The target is the high-potential iron-sulfur protein of Halochromatium salexigens, a small electron carrier. Its binding site is mostly loops, with a few helical residues.

Target sequence: QDLPHVDPATDPTAQALKYSEDAANADRAAAARPGKPPEEQFCHNCQFVLADSGEWRPCSLFPGKAVHETGWCASWTLKAG

The starting design is a 73-residue minibinder: SAEAWMREQLGIAETLMNMVPAEDLGELPERFAELKRLKREGDAREFEKKWIPFIKELVEQFAREEAAGRSVS

Backbone model:
């Protein structure tokens, strides 16, 4: 894709949102919510992700940038369909 | 729990708002106060409904501040 990838090491928004390119490396314990356990939370099923396919997806929480489809951040929200 | 999630979101928002000059936040502080009230009342559904546009606008404003700072010589 043409969008730059979010860099978790240098992007202040990524740091505040605790974004990780690989959800398995993220501390998702505080993200527990009714109906979707933390281990099932990924960018590809997140409300803020703007595309339905692709390894790197545009995300409205990182304007002009892409997140990894199996990534995660602390504001993860189940996509409403 | 839903309360723990809402608490985390408010902490994230406060961190990001502290990085934006106060004059550039517009109505975001008032909307943040409403979100705090909704969490206090336990209204997770309405919290999430208002949270989605709020966090998008906040990150967009932060991105504009960052771009403007990087464009200034």

All structures and outcomes here are computed rather than measured, so read every effect on binding as a prediction.

The binder's helix 1 lies against target Ala16, Leu17, Lys18, Arg33, Ala74 and Ser75. Helix 3 covers target Gln47, Phe48, Ser60 and Leu61, reaching Thr77 at one end and Pro12 at the other. Each candidate is made from the best design so far and compared with it.

I'd call I12H/I55L/F62L a predicted loser for binding. Binder His12 keeps isoleucine's contacts with target Leu17 and Ala74 and adds a hydrogen bond to the Ala16 backbone. However, binder Leu55 loses target Phe48, Leu62 leaves target Pro12, and binder Glu8 loses its salt bridge to target Lys18. Poorer packing may outweigh the new bond, though no single mutation can be blamed.

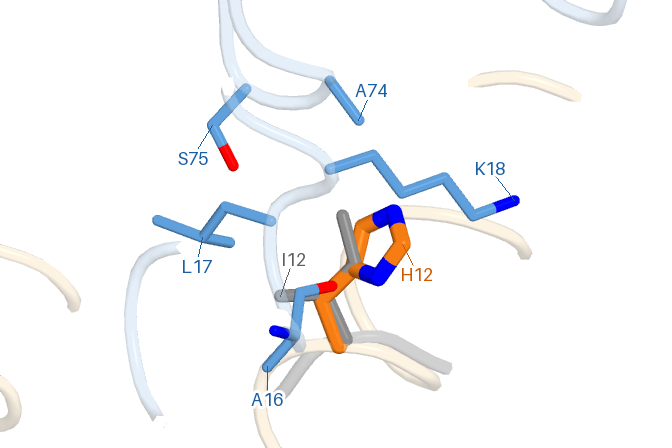
I12H beside target Ala16, Leu17, Lys18, Ala74 and Ser75, with the old side chain gray, the new one orange and target residues blue. Only one of the repeated predictions is pictured each time, with dashes for its possible hydrogen bonds; the text goes by what most predictions agree on, which may be fewer bonds.

The K56I/V59T/A63S variant is expected to bind slightly more strongly than the start. Binder Ile56 still rests on target Phe48 and Ser60, and Thr59 on target Leu61, while Ser63 settles against target Pro63, which alanine only grazes. Isoleucine plausibly suits an aromatic neighbor, but its share isn't isolated. All three mutations carry forward.

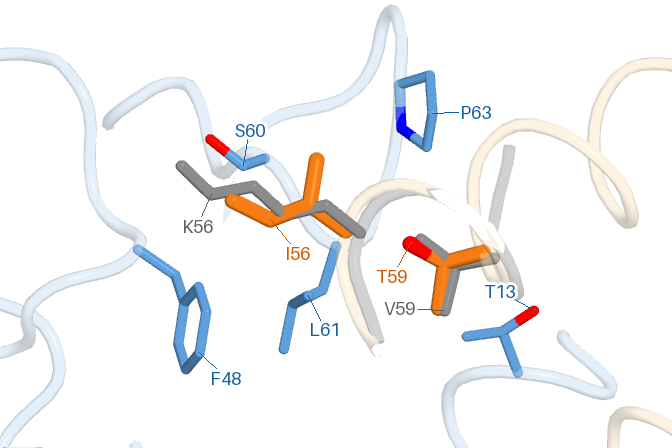
V59T and K56I with target Thr13, Phe48, Ser60, Leu61 and Pro63.

Here A2Y is examined, and predicted binding is slightly enhanced. Binder Ala2 hardly reaches target Arg33, whereas tyrosine lies against Arg33 and Pro34 and hydrogen-bonds to Lys36. A broad ring with a polar tip seems well matched to this loop, and Tyr2 is kept.

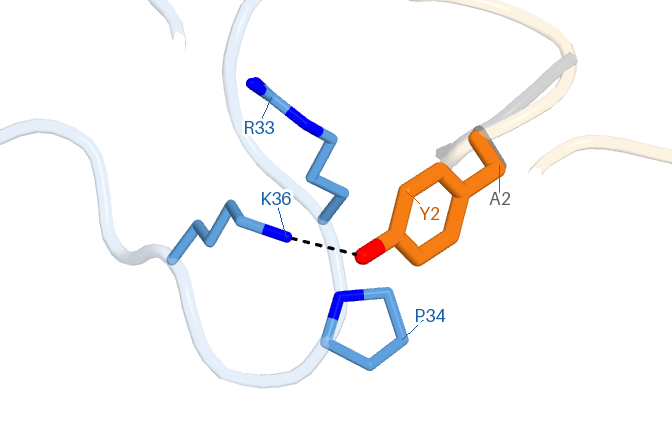
A2Y with target Arg33, Pro34 and Lys36.

I'd call E48A a loser for modeled binding. Binder Glu48 rests against target Thr77, while alanine makes no lasting contact. Binder Tyr2 also loses its bond to target Lys36, and Ile52 its contact with target Gln47, so the glutamate may help seat the surrounding interface.

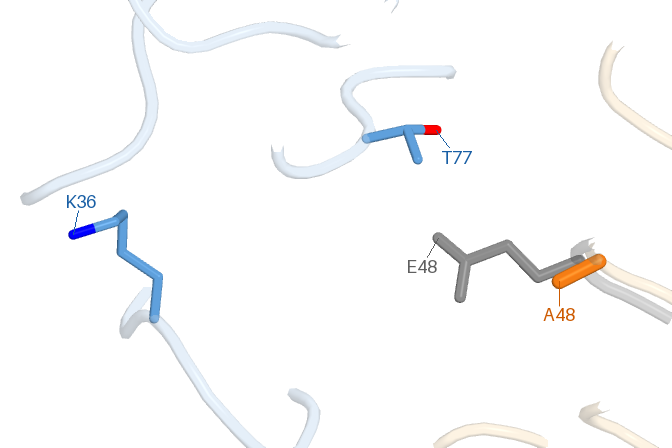
E48A with target Lys36 and Thr77.

The E8Y variant is expected to bind more weakly than the best design so far. Binder Tyr8 touches target Lys18, Ala30, Ala31 and Ala74, but gives up glutamate's salt bridge to Lys18. Binder Ser1 and Tyr2 lose their hydrogen bonds too. Added surface apparently can't replace those polar interactions.

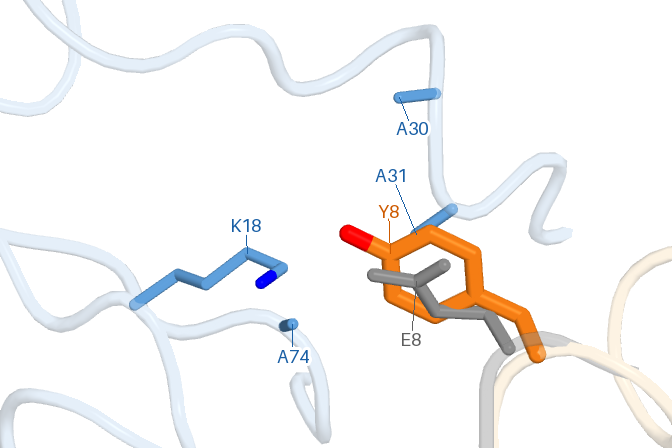
E8Y with target Lys18, Ala30, Ala31 and Ala74.

Next comes Y2E, which diminishes predicted binding. Binder Glu2 forms a salt bridge with target Arg33 and still touches Pro34, but the bond to Lys36 goes, as does the backbone hydrogen bond between binder Ser1 and target Ala32. I infer that the ring's fit is worth more here than a complementary charge.

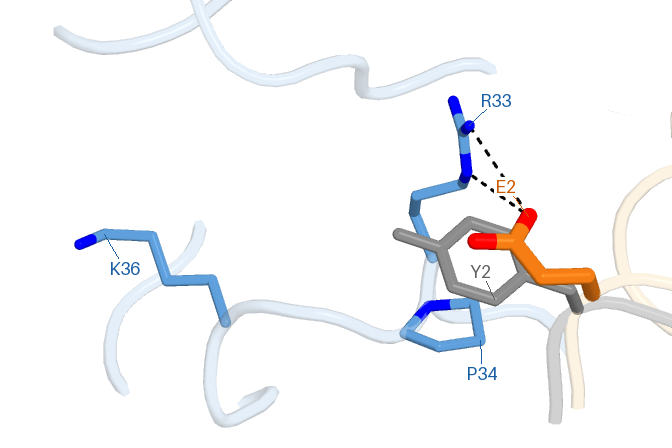
Y2E with target Arg33, Pro34 and Lys36.

I'd call W5V/I12L/E48T a predicted loser by a large margin. Binder Val5 still meets target Arg33, and Leu12 still meets target Leu17 and Ala74, but Thr48 loses target Thr77. Binder Ser1 and Tyr2 also shed their hydrogen bonds, and new contacts elsewhere don't compensate. Valine offers much less surface than tryptophan, which may contribute, though the three effects can't be separated.

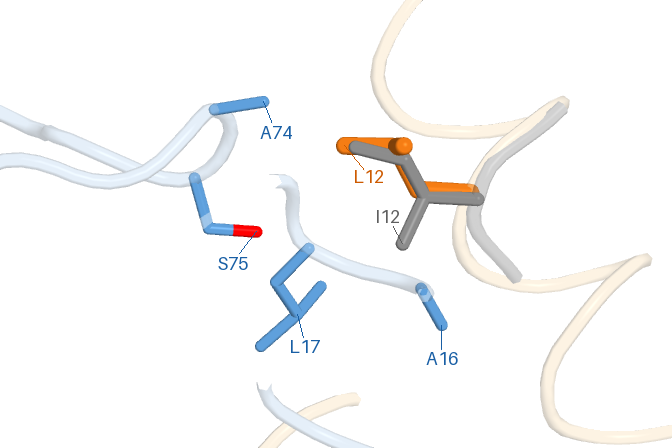
I12L with target Ala16, Leu17, Ala74 and Ser75.

The Y2E/E8N/I56K variant is predicted to show weaker binding. Binder Glu2 again pairs with target Arg33 and lacks the Lys36 bond, while Asn8 loses target Lys18 and Ala30. Binder Lys56 keeps isoleucine's partners. Since Y2E is unfavorable alone, the cost of the other two is uncertain.

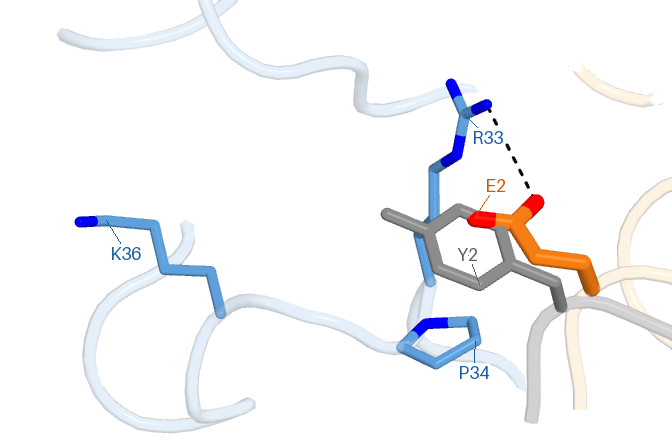
Y2E with target Arg33, Pro34 and Lys36.

Here Y2A/A4M/E27D is examined, and computed binding falls. Binder Ala2 gives up tyrosine's hold on target Arg33, Pro34 and Lys36. Binder Met4 only brushes target Ala30, as alanine does, and loop position 27 stays off the target. The missing ring is the likeliest cause.

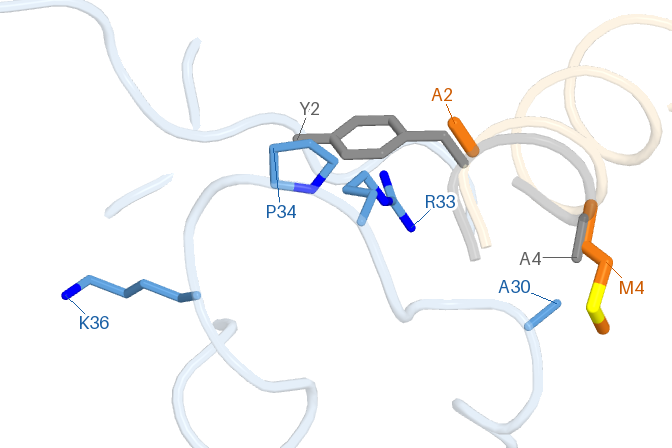
Y2A and A4M with target Ala30, Arg33, Pro34 and Lys36.

I'd call A22P/E27D/S71L a narrow predicted winner. None of these binder loop positions holds the target before or after. Elsewhere, binder Glu48 gains a salt bridge to target Arg33, Tyr2 loses its bond to target Lys36, and Glu66 comes near the like-charged target Asp11. Proline might stiffen its loop, but the contacts don't explain the gain. All three are kept.

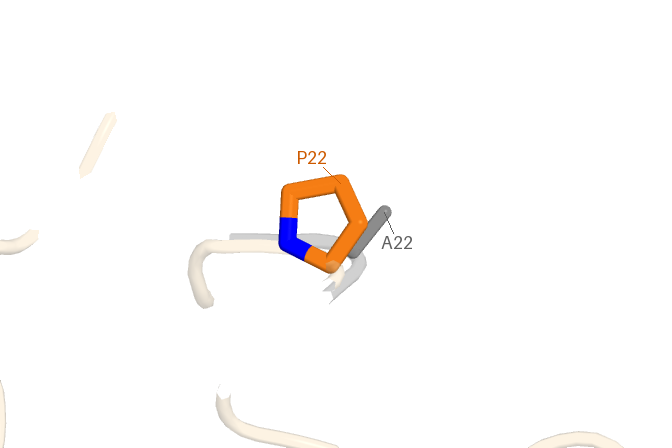
A22P, with no target residue close enough to draw.

The E48K variant is expected to bind more weakly. Binder Lys48 touches target Thr77, but replaces the salt bridge to Arg33 with a positive charge beside that arginine. Binder Glu8 also loses its pairing with target Lys18. Repulsion is a reasonable explanation.

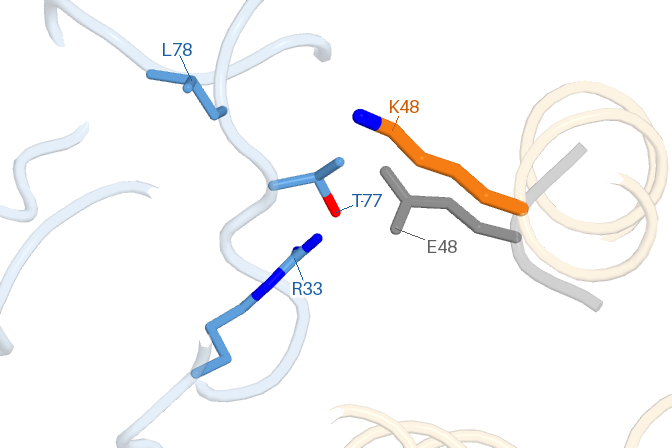
E48K with target Arg33, Thr77 and Leu78.

With I52S, predicted binding is diminished. Binder Ile52 nestles against target Gln47 and Phe48. Serine hydrogen-bonds to the former and still touches the latter, while binder Ile12 loses target Ala74. The new bond probably doesn't repay the lost hydrophobic bulk.

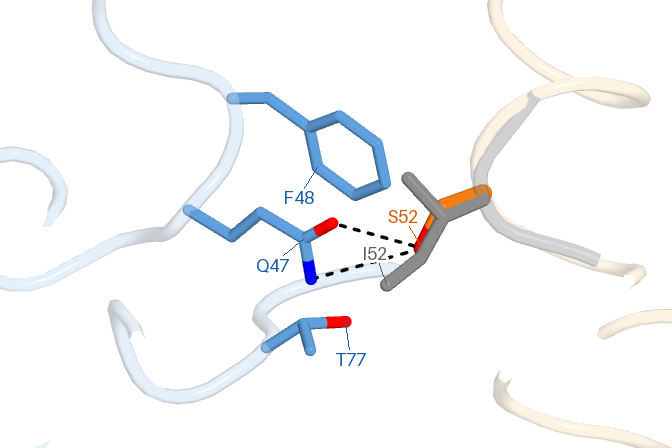
I52S with target Gln47, Phe48 and Thr77.

I'd call E66V a loser for predicted binding. Valine removes the awkward approach of binder Glu66 to target Asp11, but scarcely reaches target Pro12, on which glutamate rests. That packing may matter more than the repulsion, and valine is also a poorer helix former.

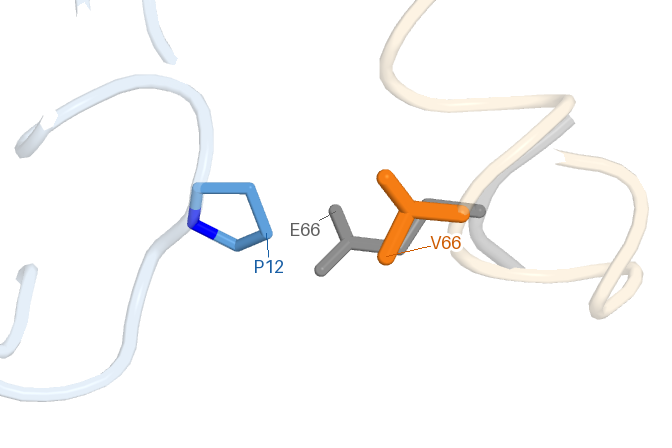
E66V with target Pro12.

The S63A variant is predicted to bind on par with the best design so far. Either binder side chain sits against target Pro63, suggesting the hydroxyl adds little. Ser63 stays.

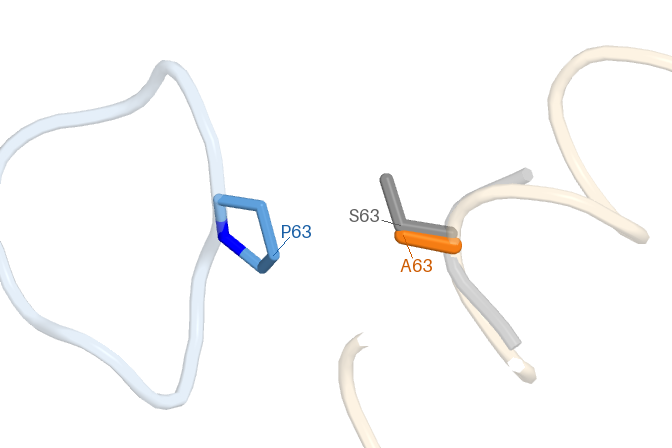
S63A with target Pro63.

Here E65A is examined, and modeled binding is slightly enhanced. Neither residue at this helix 3 position engages the target, though binder Glu48 switches its salt bridge from target Arg33 to Lys36. Alanine may steady the helix, but no direct contact explains the result. Ala65 carries forward.

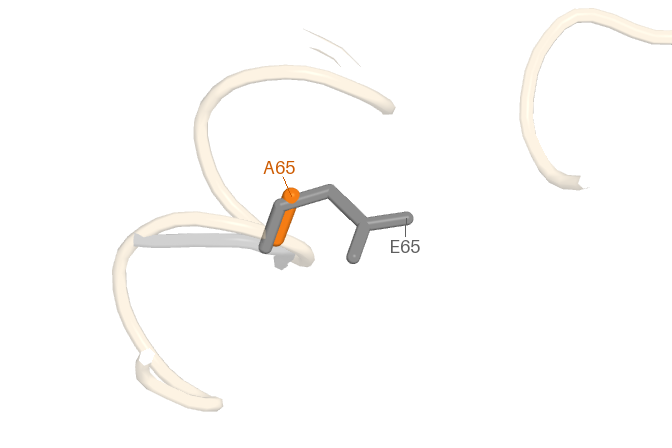
E65A, with no target residue close enough to draw.

I'd call Q61E/F62V/S73Q a predicted loser. Binder positions 61 and 73 remain off the target, while Val62 loses phenylalanine's contact with target Pro12 and only skims Thr13. Binder Leu16 and Met19 pick up contacts on that patch, but Glu48 loses target Lys36 and Thr77. Either loss could contribute.

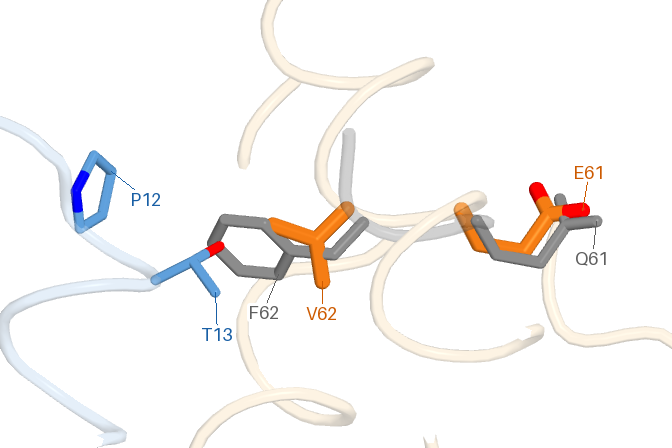
F62V and Q61E with target Pro12 and Thr13.

The W51Y variant is expected to bind about as well as the best design so far. On helix 3, binder Tyr51 hydrogen-bonds to target Ser75, which tryptophan hardly reaches. The salt bridge from binder Glu48 to target Lys36 disappears, perhaps offsetting that gain. Trp51 stays.

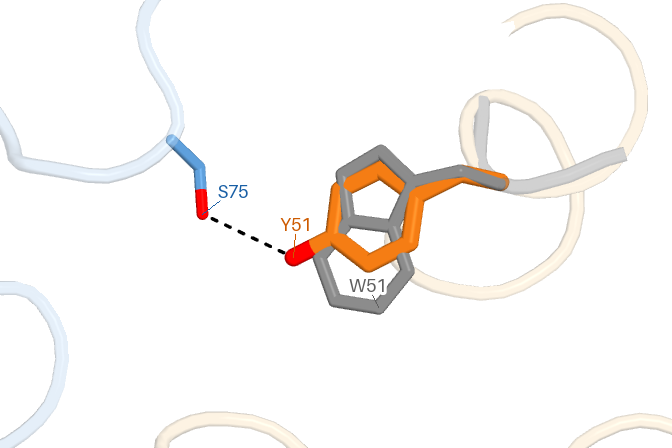
W51Y with target Ser75.

With E66N, predicted binding is essentially unaffected. Binder Asn66 removes the negative charge near target Asp11 and still rests on Pro12. Together with E66V, this suggests that reaching the proline matters more than the charge. Glu66 is retained.

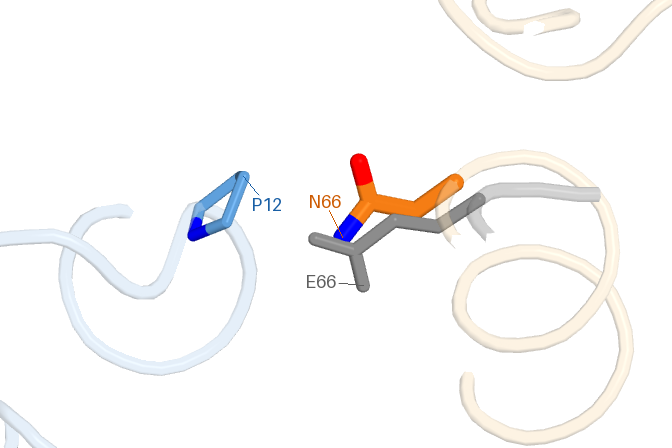
E66N with target Pro12.

I'd call T15A/I56K/F62V neutral for predicted binding. Binder Ala15 loses a faint contact with target Ala16, Lys56 keeps target Phe48 but drops Ser60, and Val62 leaves target Pro12. Binder Leu16 and Met19 again meet target Thr13 and Pro12, and this time binder Glu48 hydrogen-bonds to target Thr77. These contacts may compensate, so the binder's Phe62 looks replaceable in some settings. None of the three is adopted.

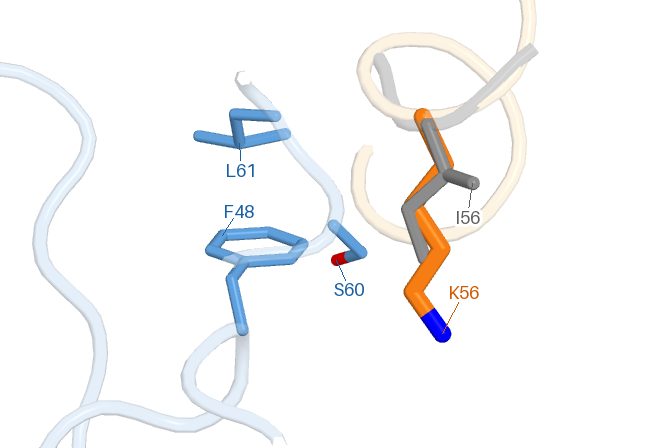
I56K with target Phe48, Ser60 and Leu61.

The best design overall is the E65A candidate, which carries A2Y/A22P/E27D/K56I/V59T/A63S/E65A/S71L. Although each step is slight, it is predicted to bind far better than the start, and its interface is modeled with confidence.

Final sequence: SYEAWMREQLGIAETLMNMVPPEDLGDLPERFAELKRLKREGDAREFEKKWIPFIIELTEQFSRAEAAGRLVS

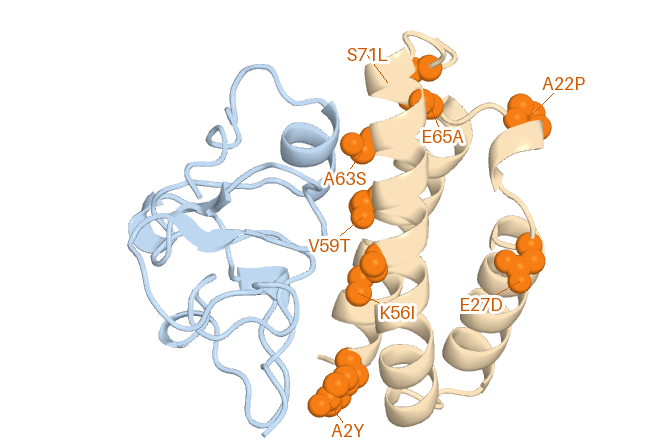
The whole final complex, with the target pale blue, the binder pale orange and side chains that differ from the start as orange spheres.

On the binder's helix 1, the predictions favor tyrosine at position 2 against target Arg33 and Pro34, and glutamate at 8 to pair with target Lys18. Binder Trp5 on target Arg33 and Ile12 on target Leu17 and Ala74 look worth keeping, although they change only in combinations. Binder Ser1 and Gln9, never varied, supply hydrogen bonds to target Ala32 and to Ala74 and Ser75, respectively.

On helix 3, they favor an acidic residue at 48 near target Arg33, Lys36 and Thr77, and hydrophobic bulk over target Phe48, most clearly at binder position 52, with Ile55 and Ile56 alongside. Binder Thr59 and Phe62 cover target Leu61 and Pro12. Serine or alanine serves at binder position 63, and 66 does best with a side chain that reaches target Pro12, charged or not. The predictions argue against lysine or alanine at 48, removing the ring at 2, trading the salt bridge at 8 for bulk, and trading the bulk at 52 for a hydrogen bond.